# Shaping a nanobody against a Rhodospirillales regulator

The target is a predicted transcriptional regulator from Rhodospirillales.

Target sequence: MLETFETVAKAVADPTRIRILKVLEGGELCVCQITAVLDLAPATVSKHLAALKVAGLLQQRRDGKWIYYRLAERDLNPYARAFLALVATALDDDQTIAVDAEALARVSAADLAVLCERARATFVPEEKP

Starting nanobody, numbered sequentially along the chain: EVQLVESGGGLVQPGGSLRLSCAASGGTFSSKVMGWFRQAPGKEREFVAAIVTHRGIAAYADSVKGRFTISADNSKNTAYLQMNSLKPEDTAVYYCAKLAGPPTYDWGQGTLVTVSS

Co-folded model of the target and the binder:
């Protein structure tokens, strides 16, 4: 439908949301991990994740206190399916995507509980006496 | 239930080379991030290298950058760590892990690397 097409098009017309899609190709991640890879404020990342989920590009699950996101695999509308197929083969040489993949490697190595607490602490300015 | 088996450790002289392997078997292999960590006697486990296997993009600890290379063979579910120009301070038990996905990571049992005259 035209409205569904517009929703998908608007959701993907943002470089940060494209970065999120490429990062999630590496597997399911929690919000803290995605935030750490992108180096953005948690509220900003949550807004982007919500937009992608509404467009049918992401799926969410809860496991205890952790909320995980993954690329959508079920009940894809045809426009979301086509775009995810395009993303799978696109931007292989893009430098921003490569930097994000390197960050994903490092973030994936961090303890999830420590990462989430450290991410909050990271926003505290480093001050000299 | 994923099992990770490291191999390739041993005794080597300073300046030498070793290649570590980490074979994954069993369970669902959903994560596309694999990594190596090491733990020297009396020290905490530290990050060495990780690779996003579907993109072939790696990250390294500063202490090993330029000397170590991580790679993956997705057809064999195996990650490799090529270690060149080895130094005594590289002496440690090396662990591989599947990173990302569930809150707990899967770890191997470790393989000892000793760099000594």
């Amino acid at each position: 439908m035209l409205e569904t097409f517009e929703t998908v098009a608007k959701a993907v017309a943002d470089p940060t949301r494209i970065r999120i899609l490429k990062v999630l190709e590496g597997g399911e991640l929690c919000v803290c991990q995605i935030t750490a890879v992108l180096d953005l404020a948690p509220a900003t990342v949550s807004k982007h994740l919500a937009a992608l989920k509404v467009a049918g590009l992401l799926q969410q699950r809860r496991d205890g206190k952790w909320i995980y996101y993954r690329l959508a695999e079920r009940d894809l509308n045809p426009y979301a399916r086509a775009f995810l197929a395009l993303v799978a083969t696109a931007l292989d040489d893009d430098q921003t995507i490569a930097v994000d993949a390197e960050a994903l490697a490092r973030v994936s190595a961090a303890d999830l509980a420590v990462l989430c607490e450290r991410a909050r602490a990271t926003f505290v300015p480093e001050e000299k006496p | 239930e994923v099992q990770l088996v490291e191999s390739g450790g041993g005794l080597v002289q300073p300046g030498g080379s070793l290649r570590l392997s980490c074979a994954a078997s069993g369970g669902t292999f959903s994560s596309k991030v694999m990594g190596w960590f090491r733990q020297a006697p009396g020290k905490e486990r530290e990050f060495v290298a990780a690779i996003v296997t579907h993109r072939g993009i790696a990250a390294y600890a500063d202490s090993v950058k330029g000397r170590f290379t991580i790679s993956a063979d997705n057809s064999k579910n195996t990650a490799y760590l090529q270690m060149n120009s080895l130094k005594p301070e590289d002496t440690a038990v090396y662990y591989c892990a599947k990173l990302a996905g569930p809150p707990t990571y899967d770890w191997g049992q470790g393989t000892l690397v000793t760099v000594s005259s």

Every structure and binding outcome here is computed rather than measured.

## The CDR3 loop

The binder's Tyr105 hydrogen-bonds to the backbone of target Ser108 and Ala110. Does p.Tyr105Arg compromise predicted binding? No, it improves it, and the variant becomes the parent sequence. The arginine finds no lasting partner, so the contacts leave the gain unexplained.

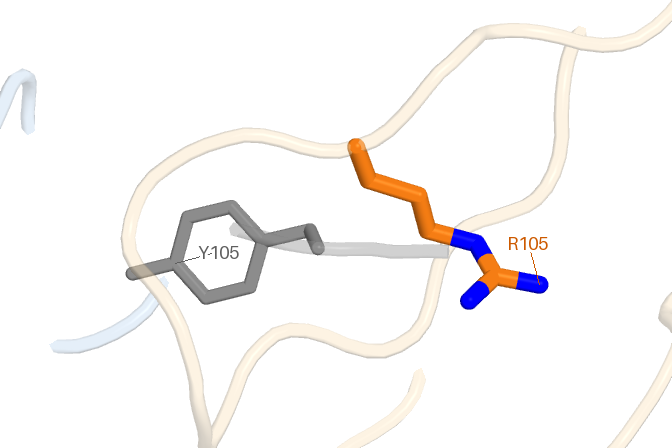
The p.Tyr105Arg site, with the old side chain gray, the new one orange and no target residue (otherwise blue) near enough to draw. The close-ups each come from a single predicted structure, whose polar contacts are dashed; some don't hold up in repeat predictions, and the text doesn't count them.

Binder Pro103 grazes target Tyr68 and Leu112. Is p.Pro103Glu expected to increase affinity? No, little change is expected, and the parent sequence stays. Glutamate makes no stable contact, suggesting that proline's light touch contributes little.

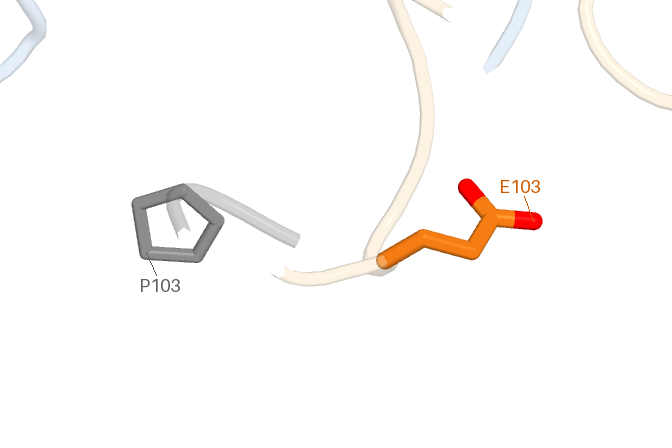
The p.Pro103Glu site, with no target residue close enough to show.

## CDR2 and the helical face

Binder Val52 rests against target Leu104 and Ala105, and Ile57 against Ala98, Ala101 and Glu102. With p.Val52Trp and p.Ile57Met, does the modelled nanobody bind more tightly? No, far less tightly. It cannot be placed reliably on the target. Tryptophan may be too bulky against this helix, though methionine could share the blame.

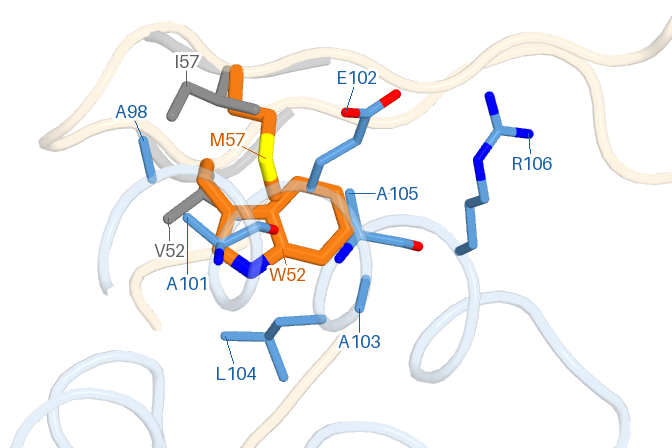
Mutations p.Val52Trp and p.Ile57Met overlaid on the parent pose, beside target Ala98, Ala101, Glu102, Leu104 and Ala105.

The binder's Arg55 forms a salt bridge with target Asp92 but lies near the like-charged Lys22, while its Ala58 brushes target Glu102. Do p.Arg55Tyr and p.Ala58Val weaken predicted binding? Yes, severely. No trustworthy pose emerges, so there are no contacts to show which mutation is responsible.

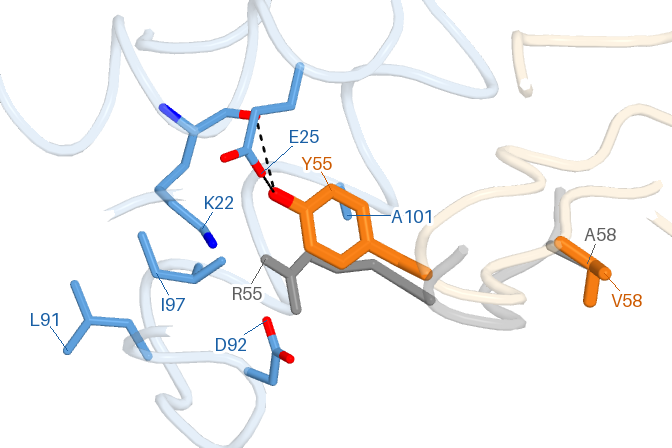
Mutations p.Arg55Tyr and p.Ala58Val, with target Lys22, Asp92 and Ile97.

The next step revisits Arg55, near target Asp92 and Lys22, and Pro103, near target Tyr68 and Leu112. Should p.Arg55Leu with p.Pro103Arg raise affinity? Yes, an increase is expected, and both are carried forward. Leu55 leans on Asp92, Arg103 meets target Trp66 and Leu112, and binder Arg105 now reaches target Ala109. Relief of repulsion from Lys22 may offset the lost salt bridge, but neither mutation is tested alone.

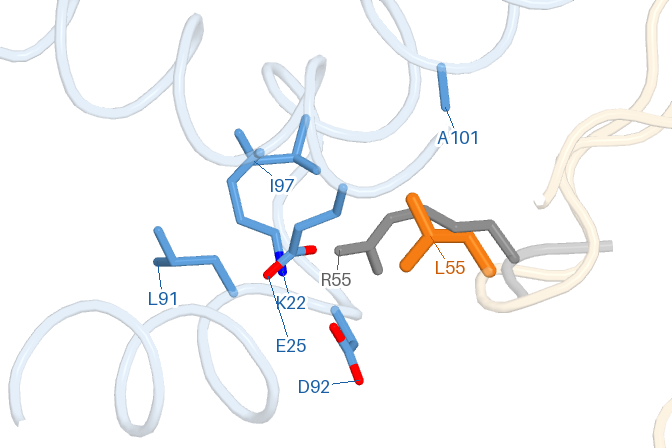
Mutation p.Arg55Leu among target Lys22, Asp92 and Ile97.

Binder Ala50 sits against target Ala105, and Leu99 in CDR3 against target Ser108 and Ala109. Is the variant with p.Ala50Val and p.Leu99Tyr predicted to hold more tightly? No, much less tightly. Val50 keeps its partner, while Tyr99 leaves Ala109, touches target Leu29 and hydrogen-bonds to Gln33 and the Glu28 backbone. Binder Tyr60 loses its backbone hydrogen bond to target Arg106, hinting that the added bulk disturbs the fit along the helix.

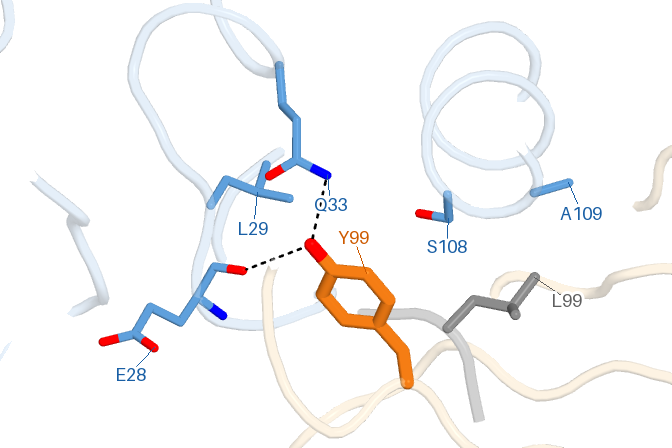
Mutation p.Leu99Tyr with target Glu28, Leu29, Gln33, Ser108 and Ala109.

Ser31 in CDR1 skims target Gly26, and binder Val52 now contacts target Ala101, Leu104 and Ala105. Do p.Ser31Tyr and p.Val52Met harm computed binding? Yes, greatly. Tyr31 reaches target Gly27, but Met52 loses Ala105. Both larger replacements for Val52 have fared badly, so compactness may matter there, although each came with another mutation.

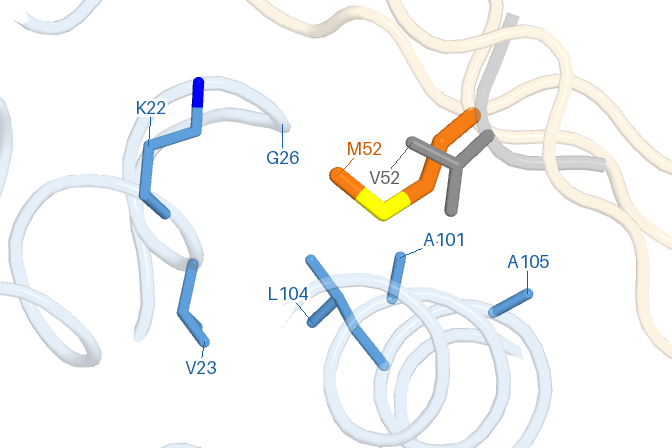
Mutation p.Val52Met facing target Ala101, Leu104 and Ala105.

## Around the target's Glu25 and Gly26

Binder His54 lies against target Glu25, and Ala100 lightly touches target Gly26 and Glu28. Are p.His54Tyr and p.Ala100Asp expected to increase affinity? Yes, and both join the parent sequence. Tyr54 covers Glu25 and Gly26 and hydrogen-bonds to the Gly26 backbone, while Asp100 only grazes Gly26. Binder Lys32 loses its own backbone bond to Gly26, and Val33 loses target Leu104. Glycine leaves room for a ring to approach, making tyrosine a plausible but unproven source of the gain.

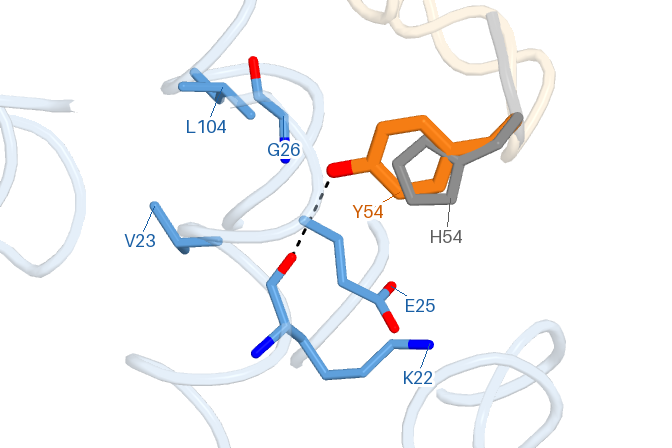
Mutation p.His54Tyr beside target Glu25 and Gly26.

Binder Phe29 has no regular target partner, whereas Ile57 touches target Ala98, Ala101 and Glu102. Do p.Phe29Ser and p.Ile57Val tighten modelled binding? No, it is about as tight, and neither is kept. Ser29 also makes no lasting contact, and Val57 retains the same partners, so the shorter branched side chain seems sufficient.

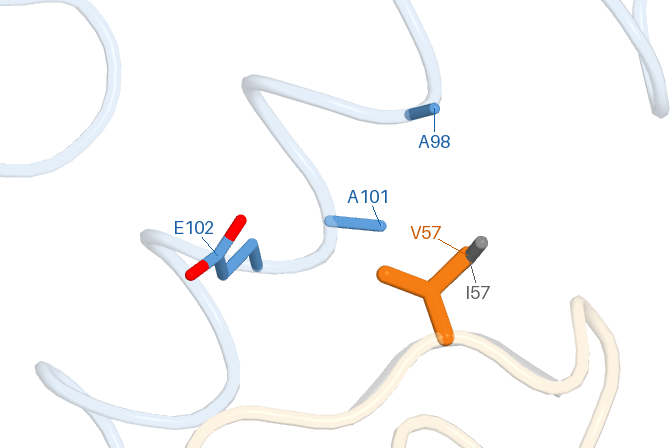
Mutation p.Ile57Val against target Ala98, Ala101 and Glu102.

Binder Ser31 now has no consistent target contact, and Ile57 still lies along the helix. Does combining p.Ser31Arg with p.Ile57Val compromise predicted binding? Yes, it does. Arg31 forms a salt bridge with target Glu25 and contacts Ala88, hydrogen-bonding to its backbone. However, binder Lys32 leaves target Gly26 and Val57 leaves Ala98. Since valine was tolerated in the previous step, suspicion falls on arginine.

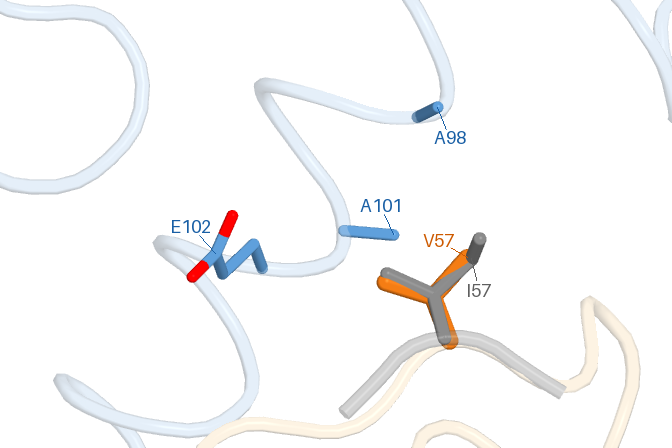
Mutation p.Ile57Val with target Ala98, Ala101 and Glu102.

Is p.Ser31Arg alone, replacing that unengaged serine, expected to increase affinity? No, a decrease is expected. The links to target Glu25 and Ala88 return, and binder Lys32 again loses Gly26. Arginine is thus enough to cause a decline, perhaps because an exposed salt bridge cannot repay the disturbance to CDR1.

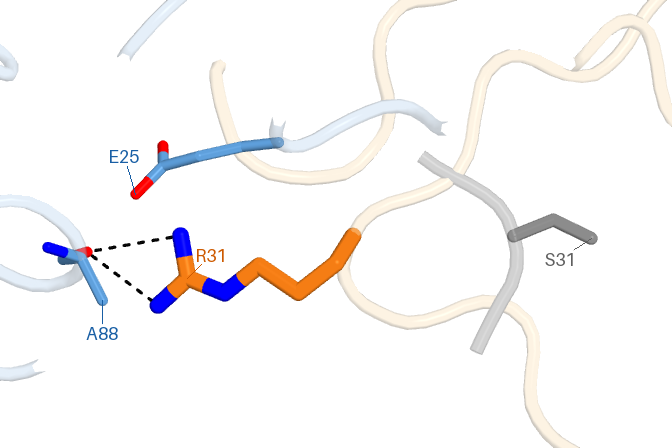
Mutation p.Ser31Arg with target Glu25 and Ala88.

## Target Ala105, Ser108 and the neighboring loops

Binder Val33 nestles against target Ser108, and Gly101 brushes target Gly26 and Glu28. With p.Val33Gly and p.Gly101Ser, is binding predicted to be tighter? No, it is far looser. Neither new residue holds a contact, and the pose shifts, taking binder Val52 off target Ala101 and Leu55 off Asp92. Valine may be a needed support, or CDR3 may depend on glycine's flexibility.

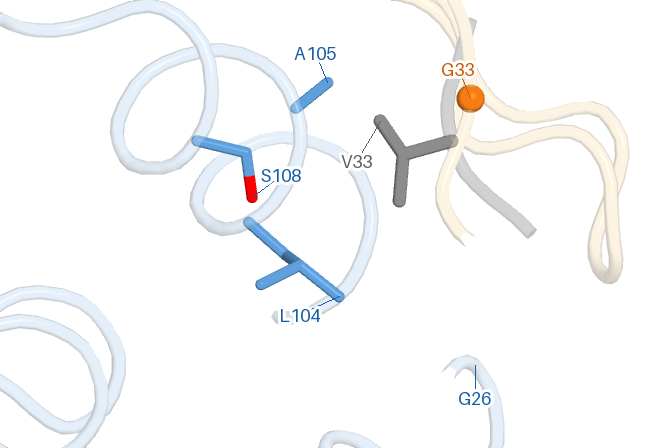
Mutation p.Val33Gly near target Gly26, Leu104, Ala105 and Ser108.

Binder Ala50 faces target Ala105, with Gly101 beside the target's Gly26 and Glu28. Do p.Ala50Leu and p.Gly101Ser undermine computed binding? Yes, drastically. The complex has no dependable arrangement. Leucine could crowd the helix, but serine also featured in the preceding decline, so the cause stays open.

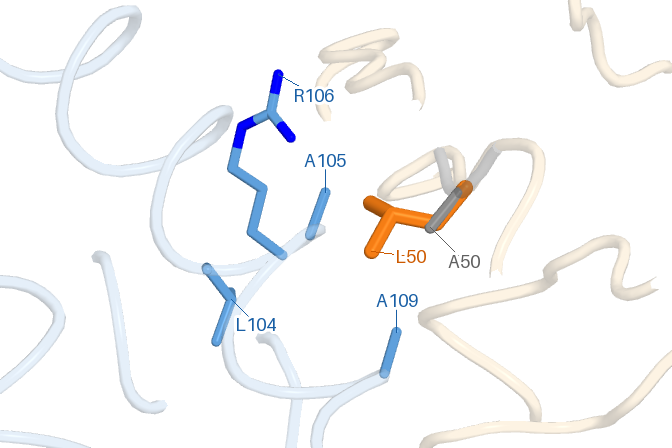
Mutation p.Ala50Leu overlaid on the parent pose, with target Leu104, Ala105, Arg106 and Ala109.

Binder Pro102 rests on target Tyr68, while Ser31 remains free. Should p.Ser31Arg with p.Pro102Ser raise affinity? No, a drop is expected. Ser102 gives up Tyr68 and only skims target Leu112, although binder Arg103 gains a salt bridge with target Asp63. Arg31 again engages Glu25 as Lys32 loses Gly26, which could account for the drop without implicating serine.

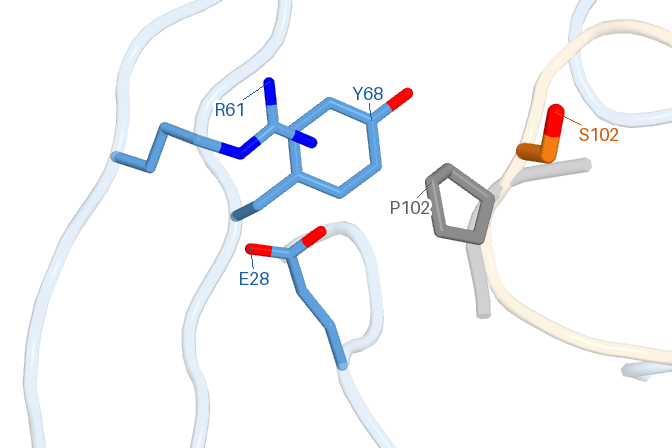
Mutation p.Pro102Ser with target Glu28, Arg61 and Tyr68.

Binder Ala50 contacts target Ala105, and Asp100 just reaches target Gly26. Does the variant with p.Ala50Gly and p.Asp100Tyr bind more tightly in the model? No, much less tightly. Gly50 hardly meets Ala105, and Tyr100 makes no more of Gly26 than aspartate did. Removing alanine's methyl group may leave a gap, though tyrosine could also be costly.

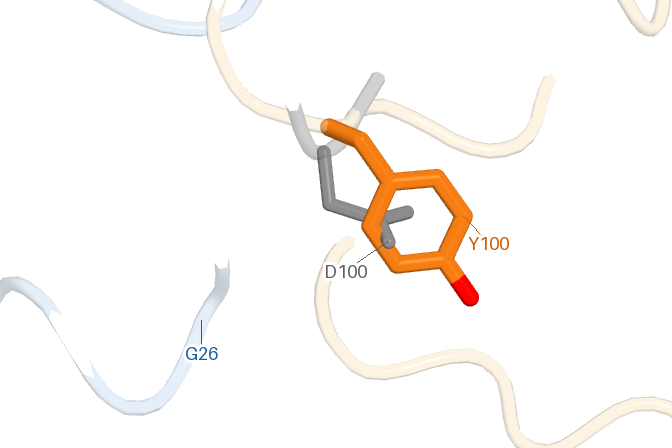
Mutation p.Asp100Tyr beside target Gly26.

## The interface as a whole

The best design carries p.His54Tyr, p.Arg55Leu, p.Ala100Asp, p.Pro103Arg and p.Tyr105Arg. It is predicted to bind far better than the starting nanobody, with a confidently modelled interface.

Its sequence: EVQLVESGGGLVQPGGSLRLSCAASGGTFSSKVMGWFRQAPGKEREFVAAIVTYLGIAAYADSVKGRFTISADNSKNTAYLQMNSLKPEDTAVYYCAKLDGPRTRDWGQGTLVTVSS

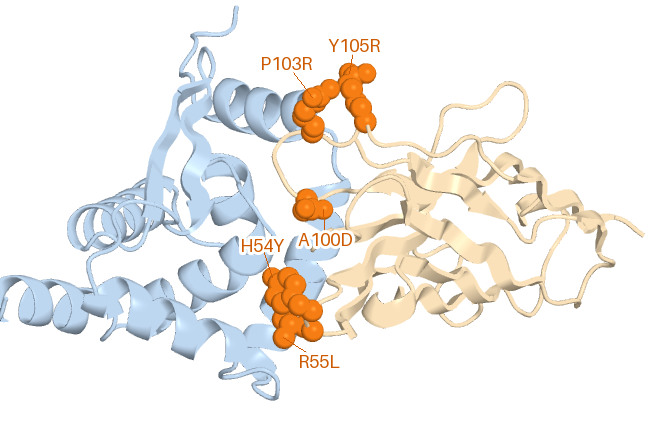
The final complex, with the target pale blue, the binder pale orange and the mutated side chains as orange spheres.

The predictions favor a close, largely nonpolar fit to the target's alanine-rich helix from Ala98 to Ala109. On the binder, that means alanine at 50, compact valines at 33 and 52, isoleucine or valine at 57, and Leu99, Phe37 and Phe47 around target Ala109. The binder's Tyr60 backbone adds a hydrogen bond to target Arg106.

At the edges, they favor binder Tyr54 and Lys32 over target Gly26, Leu55 beside target Asp92, and arginine at 105, whose benefit remains unexplained.

They disfavor arginine at binder position 31, despite its salt bridge. On the weaker evidence of paired mutations, they also argue against resizing Ala50, enlarging Val52 or Leu99, trimming Val33 and replacing Gly101.